Engineer: The target is an unannotated protein from Acidimicrobiia, or possibly one domain of it: MKKTIINRDIGTNWAFFEGSEVKELIHSGAVVVETNDVKFVYLSGRTATDGDTDVLVGLGDIKAQTKQVLINLLAALELAGGTIDDIVRMRVYVTPPFSKELFAKIHEVRAEFFNKAHYPASTLVVVYQLAREGAMIEIDADAVIAQK

The starting design is a 65-residue minibinder: SELDRFFGNIENVQRLHEELRDAARAAIDSLSSDEDRQRVRRAARRISNDLYRRYKESQARLAAQ

Structure prediction before any mutation:
Amino acid sequence: MKKTIINRDIGTNWAFFEGSEVKELIHSGAVVVETNDVKFVYLSGRTATDGDTDVLVGLGDIKAQTKQVLINLLAALELAGGTIDDIVRMRVYVTPPFSKELFAKIHEVRAEFFNKAHYPASTLVVVYQLAREGAMIEIDADAVIAQK
Amino acid sequence: SELDRFFGNIENVQRLHEELRDAARAAIDSLSSDEDRQRVRRAARRISNDLYRRYKESQARLAAQ
């Protein structure tokens, strides 16, 4: 069993703590646990930051934010050799206000990304606050990739 | 106030975020040092957070009228 980390897609994550006493991020962008047959990928949560600039995309727009979050998760997953179809579990965290309309908008975007033969297990909860200012949604995910 | 009506309008703040992102990208593209690129990213994040804070403050003041 081999364990590695992926940080290249989140090269700006430690910028979160500028001006604080925390001098470095204490988590990985993803952790990969590799066996002979299977690669397990544990993706840290993503918000709707632009990967180049770390500026939030889609302020006030849940569909734009959901799309950017999935783009960010896929970028990290691609570094592990995976695709969207390898995601087996998602955990979705949204901020208030929450409604059936907001729920529907999130799922409209997810439907654009996922193959219905491979929909992941999913939990959605409403949380008081997310760490990124202006973030309406954060998603973490687990993926399972068959080794060849 | 006029400032509250401007900053309390999400479309104006969205537009400012787009301009910030474009400026940050241009600066990052012109820099060769990873440390300098990260400095630009940190500055862009701080400005983005300030714009969002102003939006929330203006919304709150408008709601209190």
């Amino acid at each position: 069993m081999k364990k590695t980390i992926i940080n290249r897609d989140i090269g700006t994550n430690w910028a979160f703590f500028e001006g604080s006493e925390v001098k470095e991020l204490i988590h990985s962008g993803a952790v990969v646990v590799e066996t002979n047959d299977v690669k397990f990928v544990y993706l840290s949560g993503r918000t709707a930051t632009d990967g180049d600039t770390d500026v939030l995309v889609g302020l006030g727009d849940i569909k734009a934010q959901t799309k950017q979050v999935l783009i960010n998760l896929l970028a990290a997953l691609e570094l592990a050799g995976g695709t969207i179809d390898d995601i087996v579990r998602m955990r979705v965290y949204v901020t208030p206000p929450f409604s059936k309309e907001l729920f529907a908008k999130i799922h409209e975007v997810r439907a654009e990304f996922f193959n219905k033969a491979h929909y992941p297990a999913s939990t959605l909860v409403v949380v008081y606050q997310l760490a990124r200012e202006g973030a309406m949604i954060e998603i973490d995910a687990d993926a399972v990739i068959a080794q060849k | 106030s006029e400032l509250d009506r401007f900053f309390g309008n999400i479309e104006n703040v969205q537009r400012l975020h787009e301009e910030l992102r474009d400026a940050a990208r241009a600066a990052i593209d012109s820099l060769s040092s990873d440390e300098d690129r990260q400095r630009v990213r940190r500055a862009a994040r701080r400005i983005s957070n300030d714009l969002y804070r102003r939006y929330k403050e203006s919304q709150a003041r408008l709601a209190a009228q």

How does it sit?

Analyst: All structures and binding effects here are computed, not measured. The binder lays its second and third helices across the target's loops. On helix 2, Ile10, Val13 and Gln14 gather around target Leu59, Leu20 meets target Val55, and Ala24 and Ile28 rest on target Thr53. Arg21 lies along that same loop, while Arg25 forms salt bridges with target Asp50 and Asp52. On helix 3, Arg41 hydrogen-bonds to the backbone of target Asp52, Arg45 pairs with target Asp54, and Asn49 and Tyr52 touch target Glu133.

Engineer: Briefly, what does binder leucine 3 to isoleucine do to binding?

Analyst: No effect is predicted. Neither side chain keeps contact with the target from this helix 1 position. The starting design remains the parent, the best so far, on which substitutions are made.

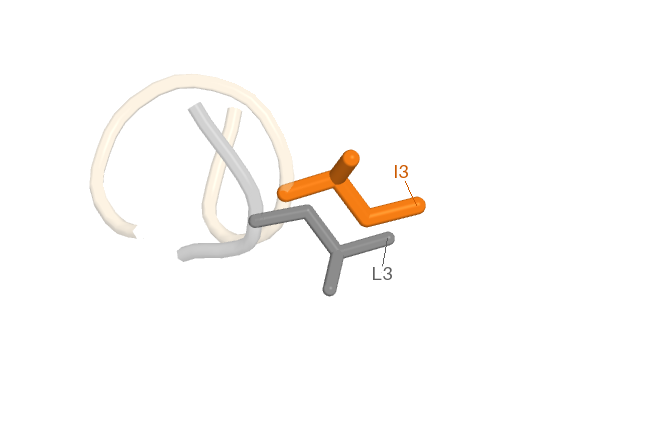
Leucine 3 to isoleucine, with the old side chain gray and the new one orange; target residues, blue in close-ups, are too distant to appear here. Dashes in these pictures mark polar contacts in a single prediction; the description keeps to bonds found in a majority of the models.

Engineer: Does arginine 21 to tyrosine make it bind better?

Analyst: No, it is predicted to bind worse. Arg21 spans target Asp50, Thr53, Val55 and Val57, whereas the tyrosine design cannot be placed reliably. A flexible chain with a positive tip probably suits this partly hydrophobic, partly acidic patch better than a rigid ring.

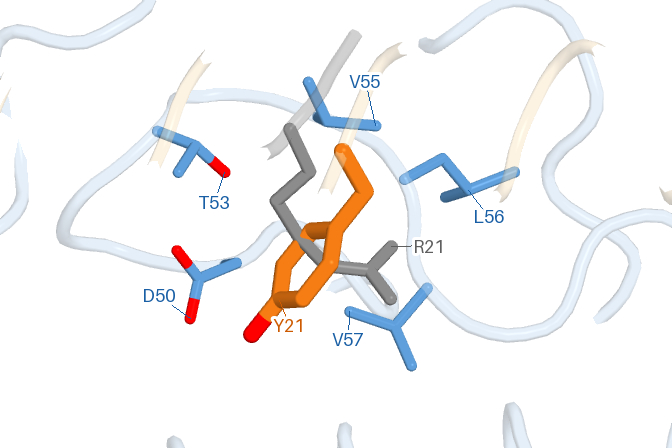
Arginine 21 to tyrosine, with target Asp50, Thr53, Val55 and Val57.

Engineer: Could arginine 21 to tyrosine plus glutamine 38 to asparagine cost the binder some grip?

Analyst: Yes, the predicted grip loosens. Gln38, on helix 3, only grazes target Gly11 and Trp14, and the new design's position is uncertain. Tyr21 alone is already harmful, and shortening residue 38 does not rescue it.

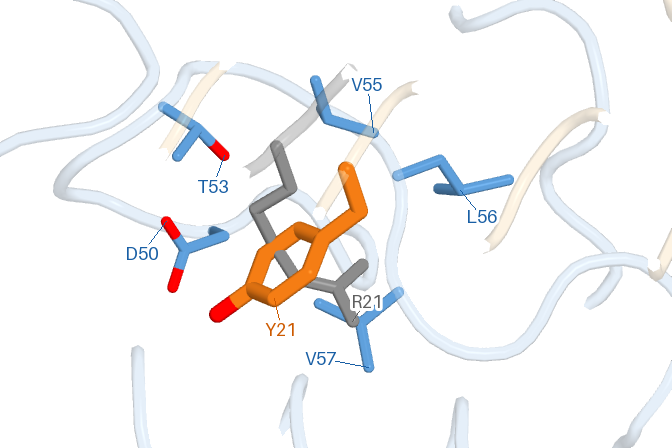
Arginine 21 to tyrosine in the paired design, with target Asp50, Thr53, Val55 and Val57.

Engineer: And binding with arginine 21 to phenylalanine?

Analyst: Impaired, in the prediction. Again, arginine's contacts give way to an uncertain arrangement. Since phenylalanine lacks tyrosine's hydroxyl, the likely trouble is the ring, the lost charge, or both.

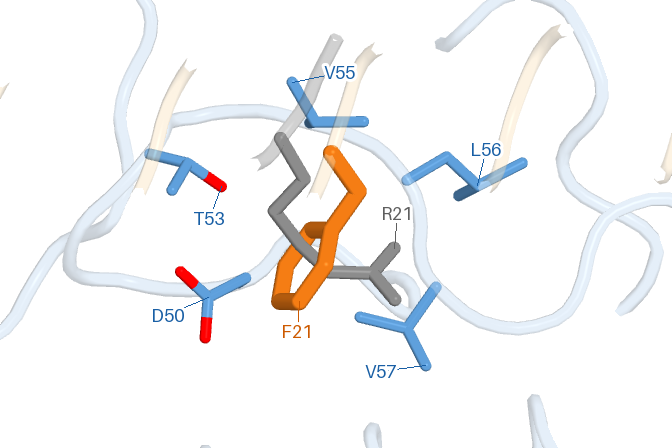
Arginine 21 to phenylalanine, with target Asp50, Thr53, Val55 and Val57.

Engineer: Do alanine 24 to leucine and glutamine 38 to tyrosine improve binding?

Analyst: No, predicted binding stays about the same. Tyr38 settles against target Trp14 and Phe16, but Leu24 only brushes target Thr53, where alanine fits closely. Binder His17 gains target Val55, binder Arg21 loses target Val57, and binder Asp29 nears the like-charged target Asp52. Gains and losses may cancel.

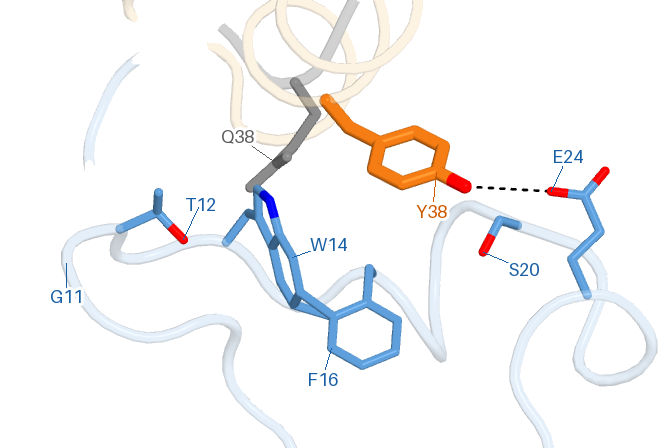
Glutamine 38 to tyrosine, with target Gly11, Trp14 and Phe16.

Engineer: Could isoleucine 28 to serine loosen the grip?

Analyst: No, the modelled grip stays as before. The small polar serine gives up target Thr53, and binder Arg21 loses target Val57. Meanwhile, binder His17 reaches target Leu56 and binder Arg41 adds target Gly51 and Asp54, perhaps compensating.

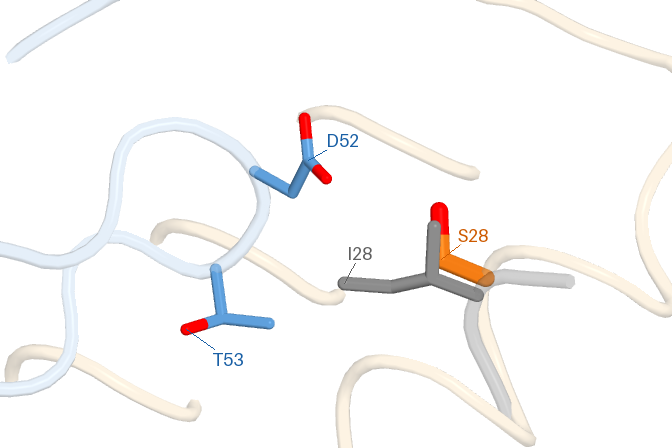
Isoleucine 28 to serine, with target Asp52 and Thr53.

Engineer: What do arginine 42 to aspartate and arginine 45 to serine do to binding?

Analyst: Essentially nothing, by prediction. On helix 3, Arg42 rests on target Ala15, while Asp42 merely skims target Gly11 and Thr12. Arg45 touches target Phe16 and pairs with target Asp54, but lies against the positive target Arg132. Ser45 hydrogen-bonds to both charged residues, so less repulsion may offset the lost salt bridge.

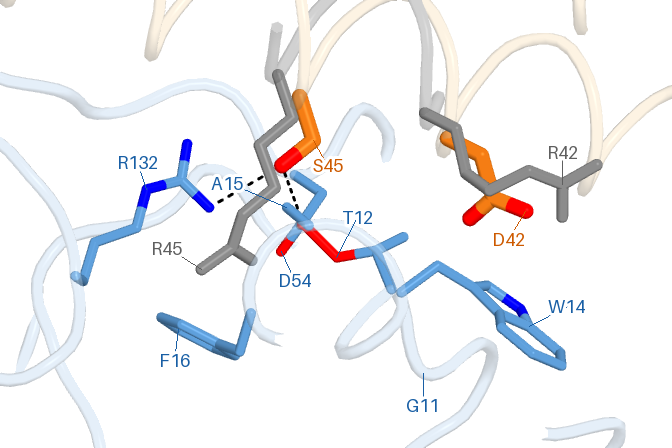
Arginine 42 to aspartate and arginine 45 to serine, with target Ala15, Phe16, Asp54 and Arg132.

Engineer: Does alanine 44 to tyrosine strengthen binding?

Analyst: No, computed binding is about level. On helix 3, Ala44 lightly touches target Thr53 and Val55, and the much larger ring only grazes that valine. Binder Arg45 fits closer to target Asp54, but binder Leu20 loses target Val55.

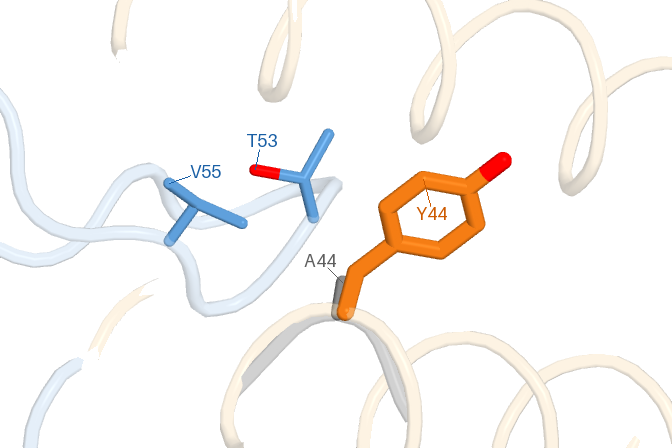
Alanine 44 to tyrosine, with target Thr53 and Val55.

Engineer: Could isoleucine 10 to proline cost some grip?

Analyst: Yes, the grip is expected to loosen. Ile10 makes a hydrophobic contact with target Leu59, and the proline design has no dependable placement. Proline restricts the backbone and lacks an amide hydrogen, so it may distort this end of helix 2.

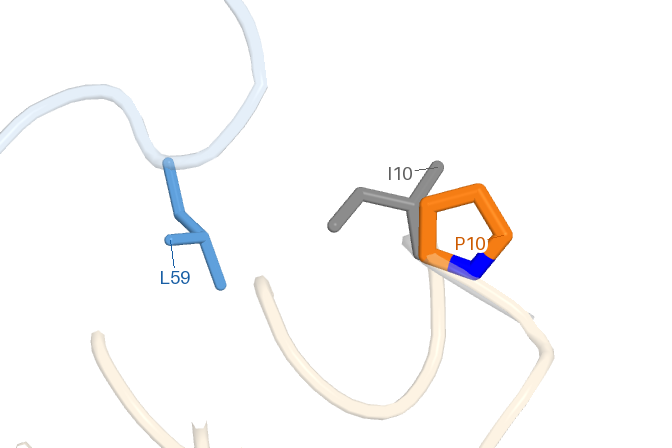
Isoleucine 10 to proline, with target Leu59.

Engineer: Briefly, glutamine 38 to serine with arginine 42 to threonine?

Analyst: No effect on predicted binding. Residue 38 trades a glancing touch on target Gly11 and Trp14 for one on target Thr12. Thr42 hydrogen-bonds to that threonine, replacing arginine's contact with target Ala15. This edge seems tolerant of small polar residues.

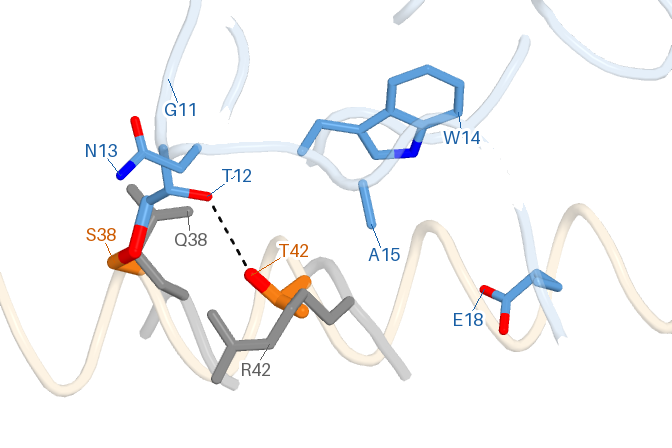
Glutamine 38 to serine and arginine 42 to threonine, with target Gly11, Thr12, Trp14 and Ala15.

Engineer: Do leucine 20 to tyrosine and arginine 21 to methionine make it bind better?

Analyst: No, it is predicted to bind far worse. Both original residues lean on target Val55, and no trustworthy arrangement emerges for their replacements. Methionine is flexible but uncharged, and tyrosine may crowd the loop, though their effects cannot be separated here.

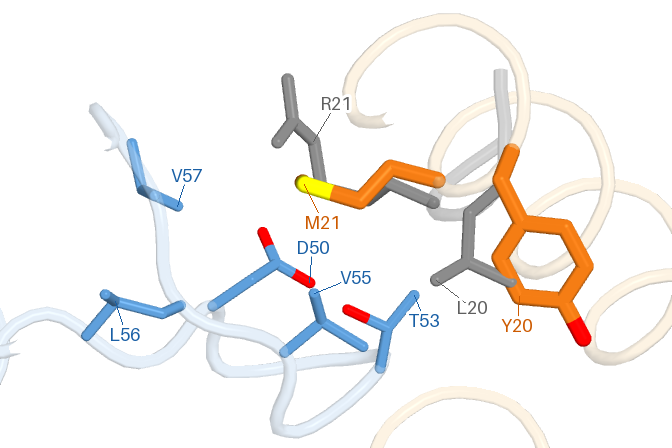
Leucine 20 to tyrosine and arginine 21 to methionine, with target Asp50, Thr53, Val55 and Val57.

Engineer: Could serine 48 to histidine weaken the hold?

Analyst: No, the computed hold is much as before. Ser48, on helix 3, skims target Val55, Leu56 and Arg132. His48 presses against target Leu56 and hydrogen-bonds to the backbone of target Glu133, without evident benefit. The starting design is still the parent.

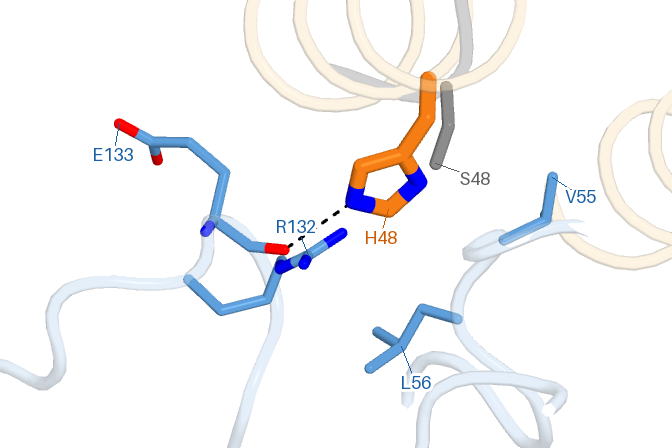
Serine 48 to histidine, with target Val55, Leu56, Arg132 and Glu133.

Engineer: What about serine 32 to glycine with asparagine 49 to aspartate?

Analyst: They improve predicted binding, and both enter the parent. Residue 32, in a binder loop, has no lasting target contact either way. Asp49 still touches target Glu133 and adds a salt bridge with target Arg132. Binder Ser48 now engages target Val55 and the Leu56 backbone, binder Arg45 fits against target Asp54, and binder Arg21 loses target Val57. The new charge pair is a plausible cause, but neither substitution is tested alone.

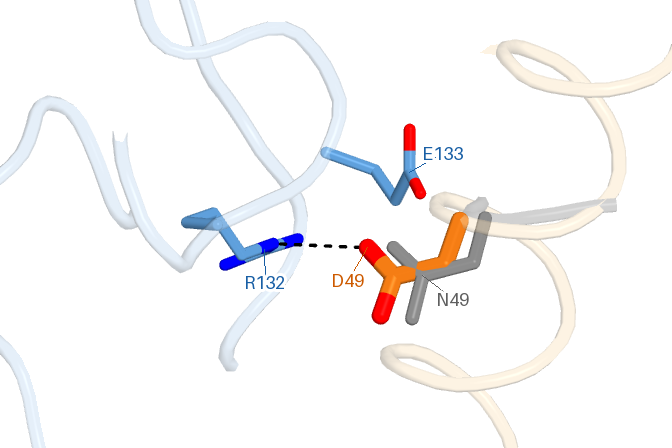
Asparagine 49 to aspartate, with target Arg132 and Glu133.

Engineer: Do leucine 20 to tyrosine and arginine 53 to alanine improve on this parent?

Analyst: No, predicted binding is worse. Tyr20 loses leucine's contact with target Val55, and Ala53, on helix 3, loses arginine's salt bridge with target Glu133. Binder Ser48 also drops its hydrogen bonds to target Leu56 and Arg132, although binder Arg41 gains contact with target Asp52. Either substitution could be responsible, and neither is kept.

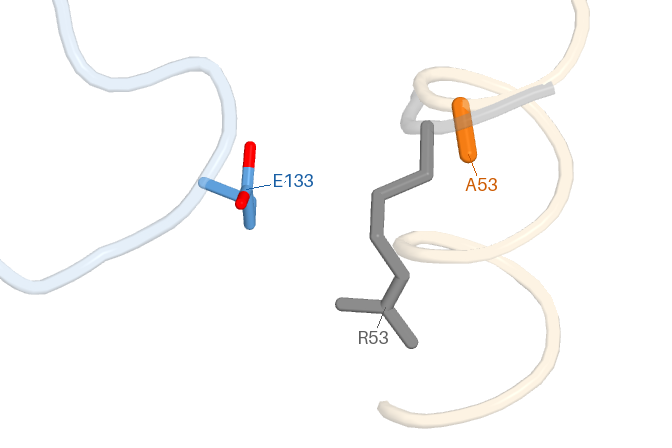
Arginine 53 to alanine, with target Glu133.

Engineer: Could lysine 56 to valine cost some grip?

Analyst: No, the predicted grip tightens, and Val56 joins the parent. Lys56, on helix 3, forms a salt bridge with target Glu133, while valine has no stable target contact. Those local changes do not explain the gain. It may be indirect, since binder His17 now meets target Leu56 and binder Arg41 rests against target Asp52.

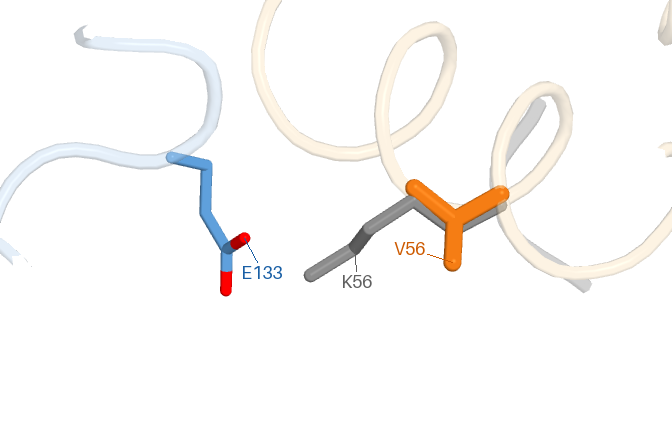
Lysine 56 to valine, with target Glu133.

Engineer: And binding with tyrosine 52 to histidine?

Analyst: No real change is predicted. Both rings lie against target Leu59, Glu133 and Gly134. Histidine adds a hydrogen bond to that glutamate, while binder His17 loses target Leu56. Either ring seems to fill the space, and the parent keeps Tyr52.

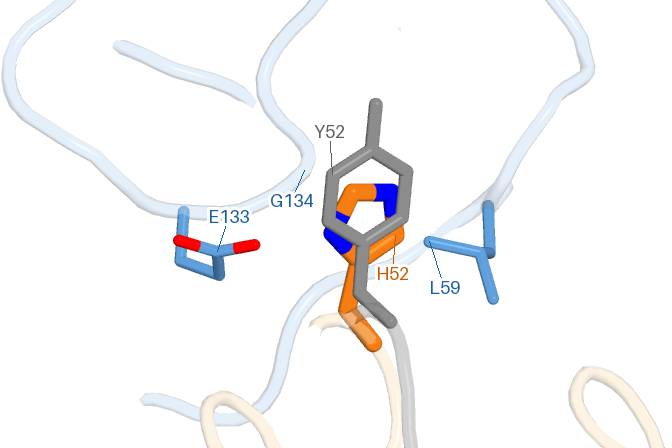
Tyrosine 52 to histidine, with target Leu59, Glu133 and Gly134.

Engineer: Does isoleucine 10 to valine make it bind better?

Analyst: Yes, predicted binding goes up, and Val10 is kept. It still touches target Leu59, now joined by binder His17 and Tyr55. The smaller hydrophobic side chain may let them close around that leucine. Binder Arg41 also gains a salt bridge with target Asp54, while binder Ser48 loses its hydrogen bond to target Arg132.

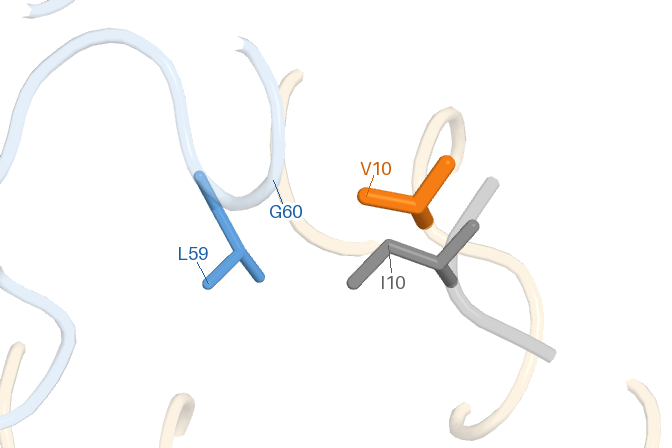
Isoleucine 10 to valine, with target Leu59 and Gly60.

Engineer: Which design is best overall?

Analyst: That one, combining isoleucine 10 to valine, serine 32 to glycine, asparagine 49 to aspartate and lysine 56 to valine. It is predicted to bind far better than the start, with a confidently modelled interface.

Its sequence is: SELDRFFGNVENVQRLHEELRDAARAAIDSLGSDEDRQRVRRAARRISDDLYRRYVESQARLAAQ

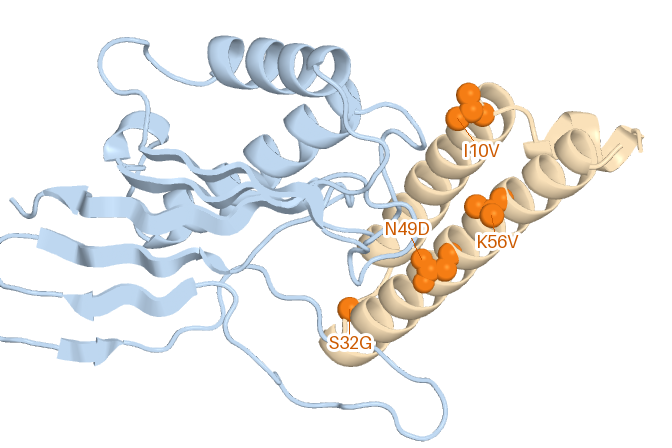
The final complex, with the target pale blue, the binder pale orange and side chains that differ from the start as orange spheres.

Engineer: What does this target want from a binder?

Analyst: The predictions favor a snug, largely hydrophobic surround for target Leu59, built from binder Val10, Val13, His17, Tyr55 and a ring at 52, with Gln14 bonding to the leucine's backbone. Binder Leu20 covers target Val55. They also favor binder arginines at 21, 25 and 41 along the acidic loop carrying target Asp50, Asp52 and Asp54. Opposite target Arg132 and Glu133, binder Asp49 and Arg53 supply complementary charges, though neither contribution is isolated. Not every salt bridge is worth keeping, as valine beats lysine at binder position 56.

Binder positions 28, 38, 42, 44, 45 and 48 tolerate the changes tried without benefit. The predictions argue against proline at 10, aromatic rings in place of Arg21 and, less certainly because it never appears alone, tyrosine at 20.